Designing an antibody against an EthD family reductase

The target is an EthD family reductase from a Syntrophomonadaceae bacterium, and the sequence used may be just one domain of it. The site is largely helical, bordered by strands and a short loop.

Target sequence: MVKIGSFYPNGEGATFDMKYYCEVYVPLLREWFGEALKKVVVDQGIYGGEPDAPPFFRAMGQFYFDTEEEGVSAYFSNLSKMAVERPNFTNITPIIQISQVIVEE

The binder is an antibody Fv, made of heavy chain (HC) and light chain (LC) variable domains.

Starting design: VH: EVQLVESGGGLVKPGGSLKLSCAASGFTFSKSLMSWVRQSPEKRLEWVATILPDGDETYYPDSVKGRFTISRDNAKNTLYLQMSSLRSDDTAIYYCTRFAIFLGNLDYWGQGTILTVSS VL: DIVVTQSPKFMSTSAGDRVSITCKARQDIGADLNWYQQKPGQSPKLLIYRADIRYTGVPDRFTGSGSGTDFTLTISSVQSEDVADYFCQQGYDFFLTFGAGTKLELK

Modelled complex:
């Protein structure tokens, strides 16, 4: 099992609409990725350094696939649709990484 | 240590066909998205094809769709571009490139091979 | 297509000068802009990615900046080996598009 992680860095002027992301965008990803998408986890940043400091990431979206090949294909074949939607929930360019799941309990 | 070496360019008449090859080494070719980019005599860069790692999905701009076919042989670490119905405005240097899927860029380029389409 | 417009087309400068090249996207592309350097007789090489991150081996005198629609490549002290064509490229979509290029020469 692998995951494609989208990490939205915090910064000056950064905005992120968590409601739109969870209620509109994630359902669209489930539709577009279809059976390839096995699990979704969405995190809202709290803090990274001191508790009063803003988090390093405003939000994180984690999208799980059985194989690297399925994840890469799902991501690239829907890239244009994701690009159209991104301005609807954020002005942040995400950092994207595919990772091997080593432990899942 | 990444190397991309293109070959197969030449002089072709309008309406002709030609197949380009790109030998890859120094990275895991079978896991990489690969692209072809061309540079006109006026130095304009144009993306012309992308292929996914397993070769099952291919993408083209309208300028070449239906005339160009990108393919790969992962056992030979080789990328191909089959070109047909060639026109004078296909005259260019053709570069084999590696596509960084999550960064949207072309992080390695070959030296290029020259296609000239002339009557 | 996401059109990117690059200026100036040509620049002649002296060694040690600071120069800037601009790239304007027709729509908001966030930070999904890349810069390439093509020295005479060579293929393009990735120089800057994600608008402002230097690729491996790129000297500190090269700085990328901007987001949204307006982007700048700055060379803080031009050296003779910086004589090249420079291209911007948007990576917001799989349909990659390039600026028309800027030729940098030394006097």

Numbering runs sequentially along each chain, with no antibody scheme applied, and residues without an HC or LC label belong to the target. Nothing here was measured: every structure and every effect on binding comes from a computer model.

In the starting design, the HC gathers around the target's Phe76 and reaches Glu68, Ser73 and Tyr75, along with Ile4, Ile96 and Ile98 on the strands. The LC also touches Phe76, then continues over Ser80, Ala83 and Arg86 to Thr93 and Pro94 in the loop. Each trial is made on the best design so far and compared with it.

Trial 1. What happens when HC Lys31Phe is combined with HC Phe99Leu? Prediction: affinity falls steeply. HC Lys31 in CDR-H1 forms a salt bridge with the target's Glu68, and HC Phe99 in CDR-H3 rests against Phe76. The variant cannot be placed on the target with confidence, so its contacts are unknown. Phenylalanine has no charge to offer Glu68, and leucine gives Phe76 a smaller partner. Either could be costly, and both swaps are dropped.

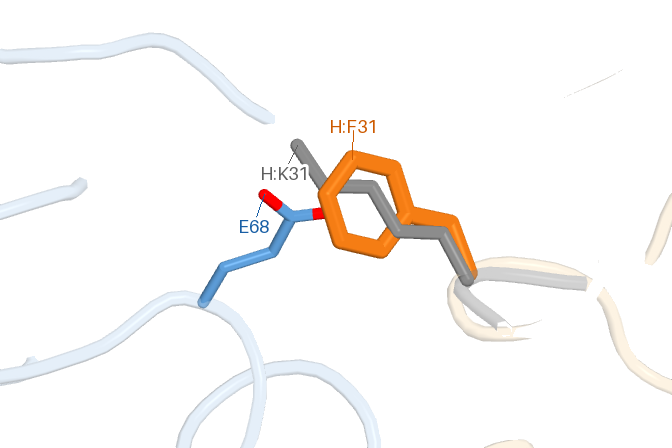
HC Lys31Phe near the target's Glu68, with the variant laid onto the earlier pose; in the close-ups the old side chain is gray, the new one orange and target residues blue. Only one of the repeated predictions is pictured each time, with dashes for its possible hydrogen bonds; the description keeps to bonds found in a majority of the models.

Trial 2. How does the design respond to HC Leu52Tyr and HC Tyr59Phe, both in CDR-H2? Prediction: the pair is expected to hurt badly. Before the swaps, HC Leu52 lies against the target's Ser73 and Phe76, and HC Tyr59 also meets Phe76. Afterward, no reliable binding arrangement emerges. A rigid tyrosine may crowd the helix where leucine fits, or the hydroxyl removed from HC position 59 may matter. The starting design stays.

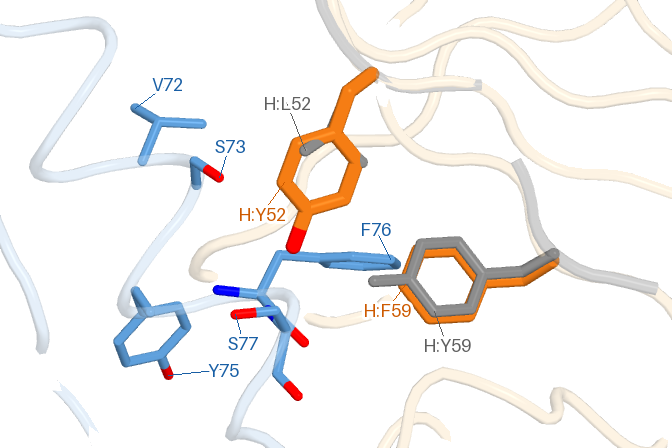
HC Leu52Tyr and HC Tyr59Phe, overlaid on the earlier pose, beside target residues Ser73, Phe76 and Ser77.

Trial 3. What about HC Leu52Phe with HC Tyr59Leu? Prediction: binding is greatly reduced. The same two neighbors of Phe76 are replaced, and again the model finds no trustworthy placement. Both variants put a ring at HC position 52 and take the tyrosine from HC position 59, so we cannot tell which change is responsible. Shape probably counts here, since these new side chains are amply hydrophobic. Neither swap is kept.

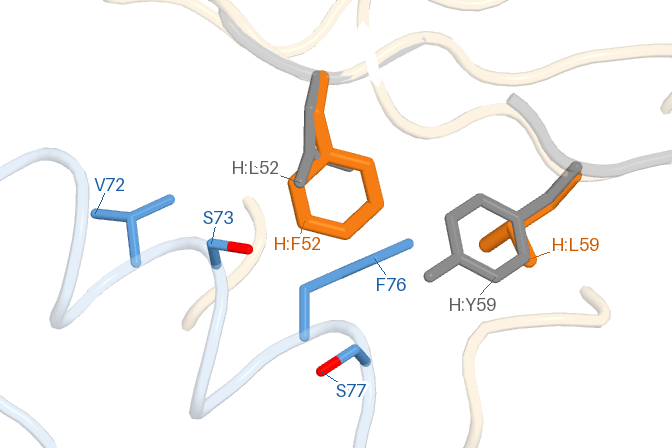
HC Leu52Phe and HC Tyr59Leu, overlaid on the earlier pose, with the target's Val72, Ser73, Phe76 and Ser77.

Trial 4. What does LC Asp93Glu do in CDR-L3? Prediction: it is expected to hurt. The aspartate sits against the target's Ser80 and hydrogen-bonds to it, whereas the glutamate only grazes Leu79 and Ser80. The charge is the same, but one extra methylene seems to carry the carboxylate out of position. LC Asp93 remains.

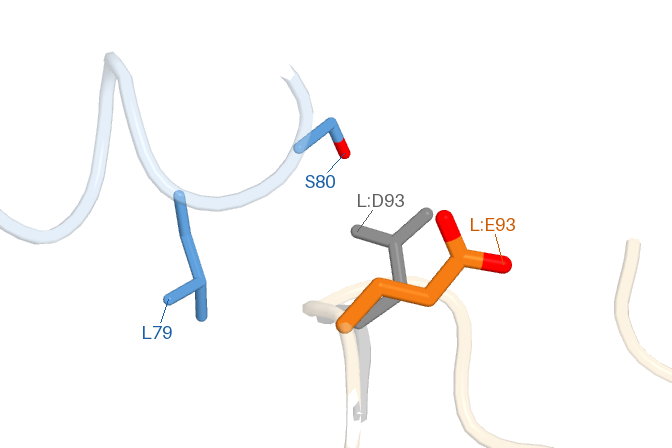
LC Asp93Glu next to the target's Leu79 and Ser80.

Trial 5. In CDR-L1, what follows from LC Ala31Leu together with LC Leu33Phe? Prediction: affinity rises. LC Leu31 does what the alanine did, touching the target's Thr93 and hydrogen-bonding to it through its own backbone. LC position 33 makes no lasting target contact with either side chain. The contacts therefore leave the gain unexplained, although a better-supported loop is one possibility. Both swaps enter the best design so far.

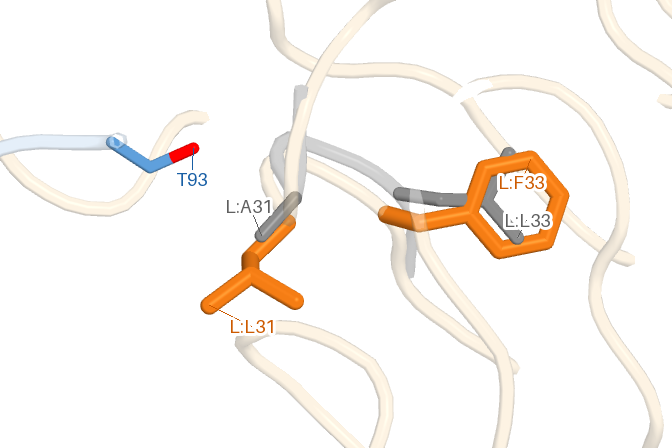
LC Ala31Leu and LC Leu33Phe, with the target's Thr93.

Trial 6. What is the effect of LC Phe94Lys, in CDR-L3? Prediction: this swap is predicted to boost binding. The phenylalanine leans on the target's Phe76 and Ser80. The lysine still lies against Phe76 and adds hydrogen bonds to the backbone of Phe76 and Ser77. Lysine can do two jobs: its hydrocarbon stem covers a nonpolar surface while its amino tip donates to carbonyl oxygens. That combination probably suits this stretch of helix, and LC Lys94 is carried forward.

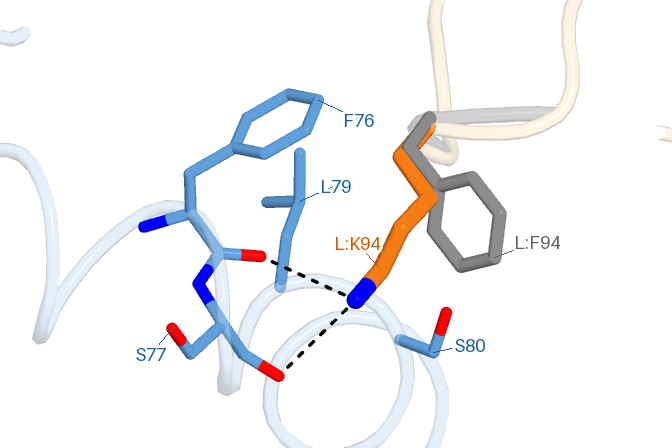
LC Phe94Lys alongside target residues Phe76, Ser77, Leu79 and Ser80.

Trial 7. How does LC Arg50Lys fare in CDR-L2? Prediction: binding is reduced. The arginine hydrogen-bonds to the backbone of both Thr93 and Pro94 in the target's loop, while the lysine hardly reaches them. Arginine is longer, and its broad guanidinium group can serve two carbonyls at once. Positive charge alone appears insufficient, so LC Arg50 stays.

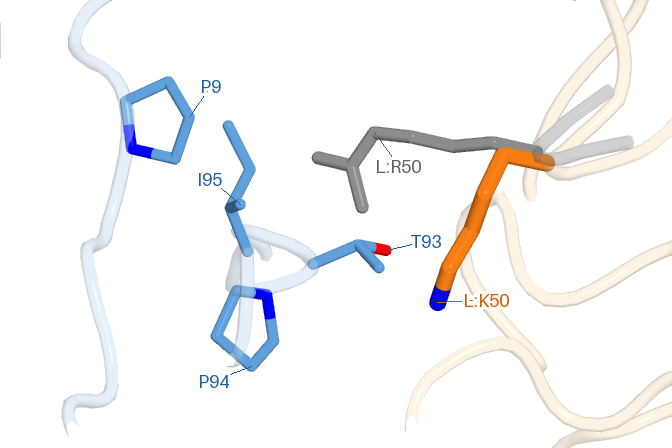
LC Arg50Lys facing the target loop at Thr93 and Pro94.

Trial 8. Back in CDR-H3, what comes of HC Phe99Arg? Prediction: affinity drops sharply. The arginine lies against the target's Phe76, as the phenylalanine did, but its surroundings change. HC Ile101 leaves Tyr75 and Phe76 for Val72, and LC Lys94 loses its hydrogen bond to the Phe76 backbone. Among these particular neighbors, the long, charged side chain seems to unsettle the fit. The swap is not adopted here.

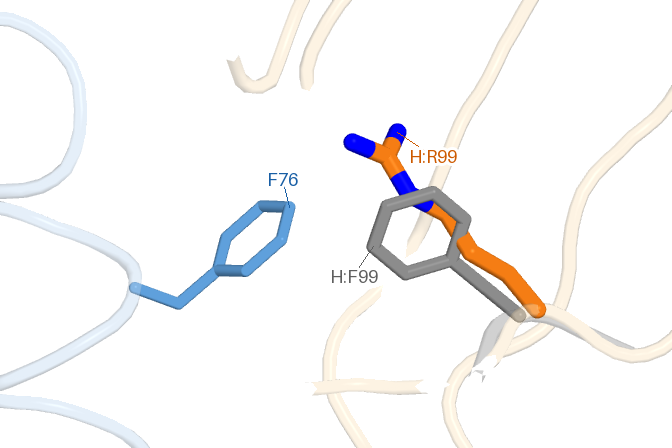
HC Phe99Arg beside the target's Phe76.

Trial 9. What if LC Leu31Trp is paired with LC Tyr92Asp? Prediction: together they are predicted to diminish binding severely. The binder shifts on the target. LC position 31 gives up Thr93, and the tryptophan settles against Arg86, Pro87 and Asn91. LC Tyr92 had covered Ala83 and Arg86 and bonded to the Ala83 backbone, but the aspartate instead uses its own backbone to bond to Ser80.

The salt bridge from LC Asp32 to Arg86 is lost, as are both hydrogen bonds from LC Arg50 to the loop. New contacts with Val72, Leu79 and Ser80 apparently cannot compensate. Added bulk, the missing tyrosine or both may drive the shift, and both swaps are discarded.

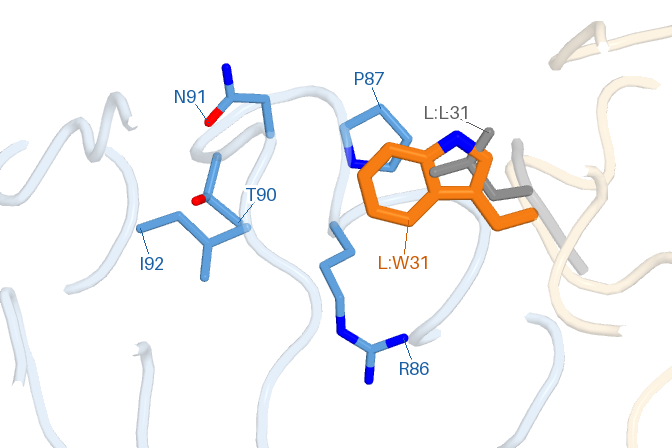
LC Leu31Trp near the target's Arg86, Pro87 and Asn91, with the old binder laid onto the new pose.

Trial 10. What does HC Gly104Asn bring to CDR-H3? Prediction: binding is essentially unchanged. The glycine has no stable contact with the target, and the asparagine only brushes Phe76 and Leu79. Elsewhere, HC Ile101 picks up Val72 and LC Arg50 picks up Ile95, with no evident benefit. There seems to be room for a small polar side chain, but the best design so far keeps its glycine.

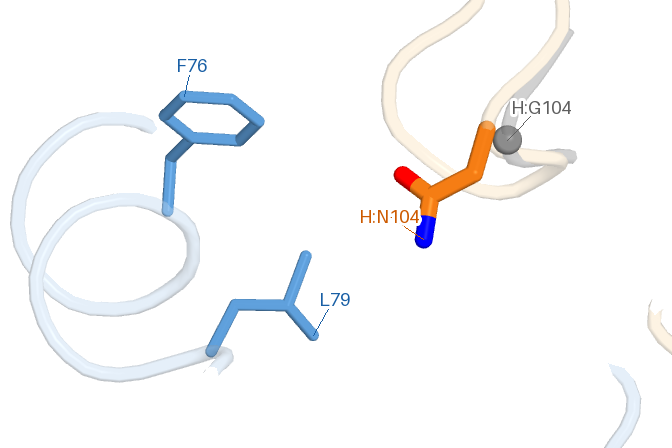
HC Gly104Asn near the target's Phe76 and Leu79.

Trial 11. How do HC Thr50Ser and HC Ile101Pro perform together? Prediction: affinity falls. HC Thr50 in CDR-H2 touches the target's Phe76, and the serine, one methyl group smaller, no longer does so steadily. HC Ile101 fits against Tyr75 and Phe76, whereas proline merely skims them, along with Val72 and Leu79. HC Glu57 also loses its hydrogen bond to Ser73. Looser packing around the two rings is a plausible cause, though the share of each swap is unknown. Neither is retained.

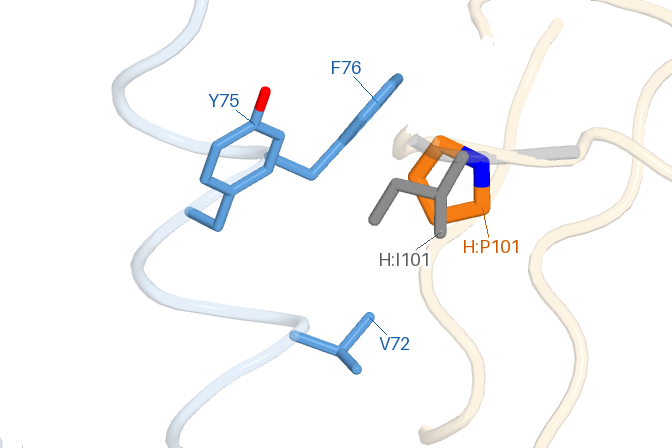
HC Ile101Pro with target residues Val72, Tyr75 and Phe76.

Trial 12. Where does HC Phe99Ala leave us? Prediction: it is expected to hurt a great deal. Alanine loses the contact with the target's Phe76, and three hydrogen bonds go with it: HC Glu57 to Ser73, LC Asp93 to Ser80, and LC Lys94 to the Phe76 backbone. A large side chain here may help seat the helix against both chains. The best design so far stands.

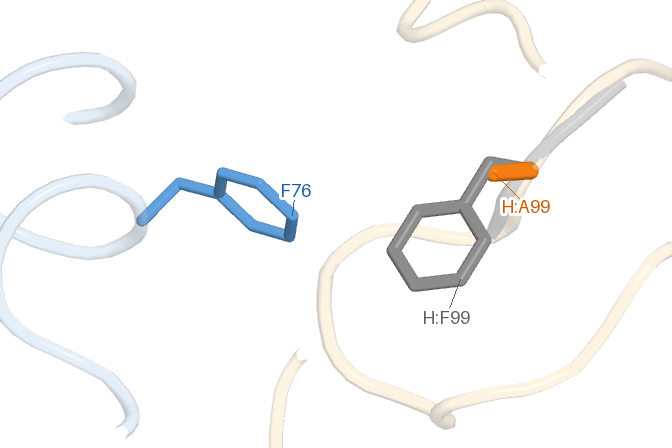
HC Phe99Ala opposite the target's Phe76.

Trial 13. What happens with HC Leu33Met in CDR-H1? Prediction: binding is reduced. Leucine and methionine both rest on the target's Phe76, so the contacts do not account for the difference. Perhaps branched leucine fits the ring more snugly than flexible methionine. HC Leu33 is kept.

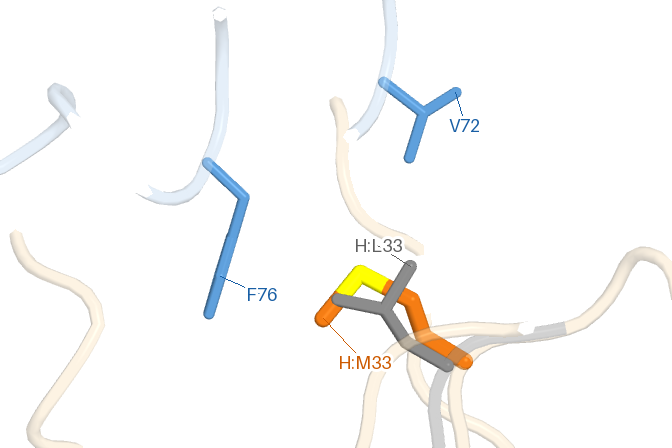
HC Leu33Met near the target's Val72 and Phe76.

Trial 14. What is the result of LC Leu31Gly? Prediction: affinity stays about level. Glycine gives up the packing against the target's Thr93 but preserves the hydrogen bond, which needs only the binder's backbone. The leucine side chain thus appears dispensable. This hints that LC Leu33Phe contributed in trial 5, although it is never tested alone. LC Leu31 remains in place.

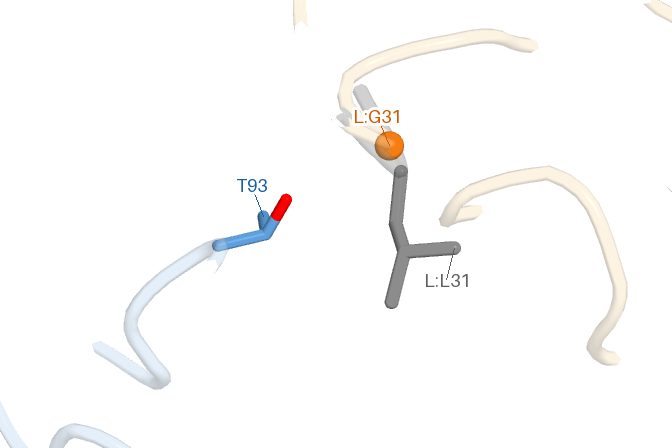
LC Leu31Gly beside the target's Thr93.

Trial 15. How does CDR-H3 take HC Phe99Arg, HC Ile101Val and HC Gly104Asn all at once? Prediction: binding is improved. HC Arg99 takes over the contact with the target's Phe76, HC Val101 holds Tyr75 and Phe76 as the isoleucine did, and HC Asn104 lightly touches Leu79. HC Tyr59 gains a hydrogen bond to Ser77, and the backbone of LC Lys94 gains one to Ser80. Meanwhile, the bonds from LC Asp93 to Ser80 and from LC Lys94 to the Phe76 backbone disappear.

Recall that, singly, the arginine is predicted to be very harmful and the asparagine neutral. The smaller valine may leave room for the arginine where isoleucine is displaced, but no variant isolates its role. All three swaps are carried forward as a set.

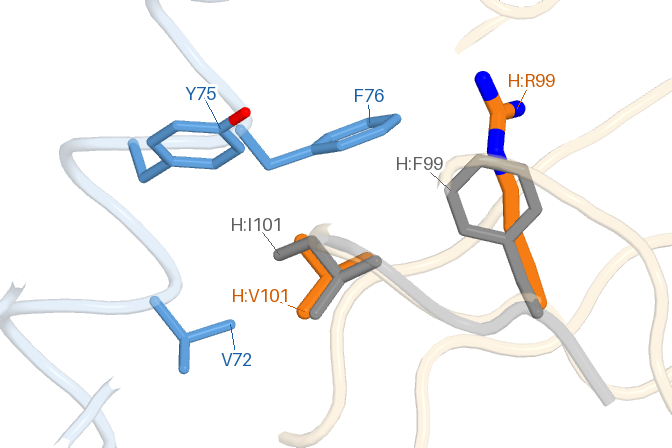
HC Ile101Val and HC Phe99Arg with the target's Val72, Tyr75 and Phe76.

The design from trial 15 is the best overall. It carries LC Ala31Leu, Leu33Phe and Phe94Lys, plus HC Phe99Arg, Ile101Val and Gly104Asn. Its interface is modelled with confidence, and its predicted binding is far better than that of the start.

Final design: VH: EVQLVESGGGLVKPGGSLKLSCAASGFTFSKSLMSWVRQSPEKRLEWVATILPDGDETYYPDSVKGRFTISRDNAKNTLYLQMSSLRSDDTAIYYCTRRAVFLNNLDYWGQGTILTVSS VL: DIVVTQSPKFMSTSAGDRVSITCKARQDIGLDFNWYQQKPGQSPKLLIYRADIRYTGVPDRFTGSGSGTDFTLTISSVQSEDVADYFCQQGYDKFLTFGAGTKLELK

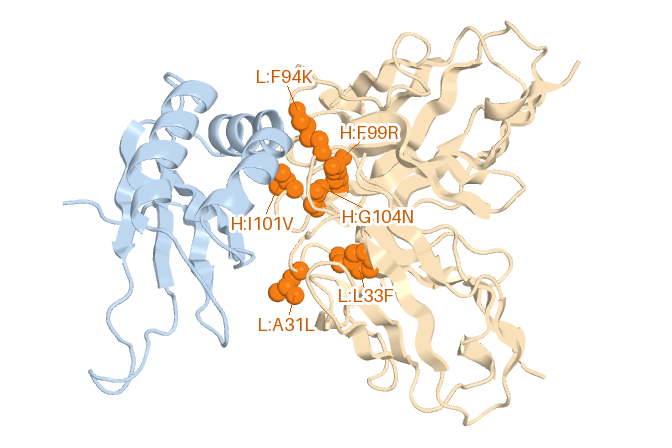
The whole final complex, with the target pale blue, the binder pale orange and side chains that differ from the start as orange spheres.

What does this target want from a binder? The predictions favor a close-fitting enclosure for its Phe76, built from HC Leu33, Thr50, Leu52 and Tyr59, a large side chain at HC position 99 and a branched hydrophobic one at HC position 101. At HC position 99, phenylalanine serves, while arginine is favored only in company with HC Val101 and Asn104. HC Phe102 covers Ile4, Tyr75, Ile96 and Ile98, though no trial tests it.

Around that core, the predictions favor polar groups with the right reach: LC Lys94 for the helix backbone, LC Arg50 for the loop backbone, and aspartate over glutamate at LC position 93. The best design also keeps LC Tyr92 over Ala83 and Arg86, and salt bridges from HC Lys31 to Glu68 and LC Asp32 to Arg86. LC position 31 bonds through its backbone and accepts leucine or glycine alongside LC Phe33.

The predictions argue against trimming the side chains around Phe76 down to alanine, serine or proline, and against assuming that similar residues are interchangeable. Rings at HC positions 31 and 52 and LC position 31 also deserve caution, although each is seen only with a second swap.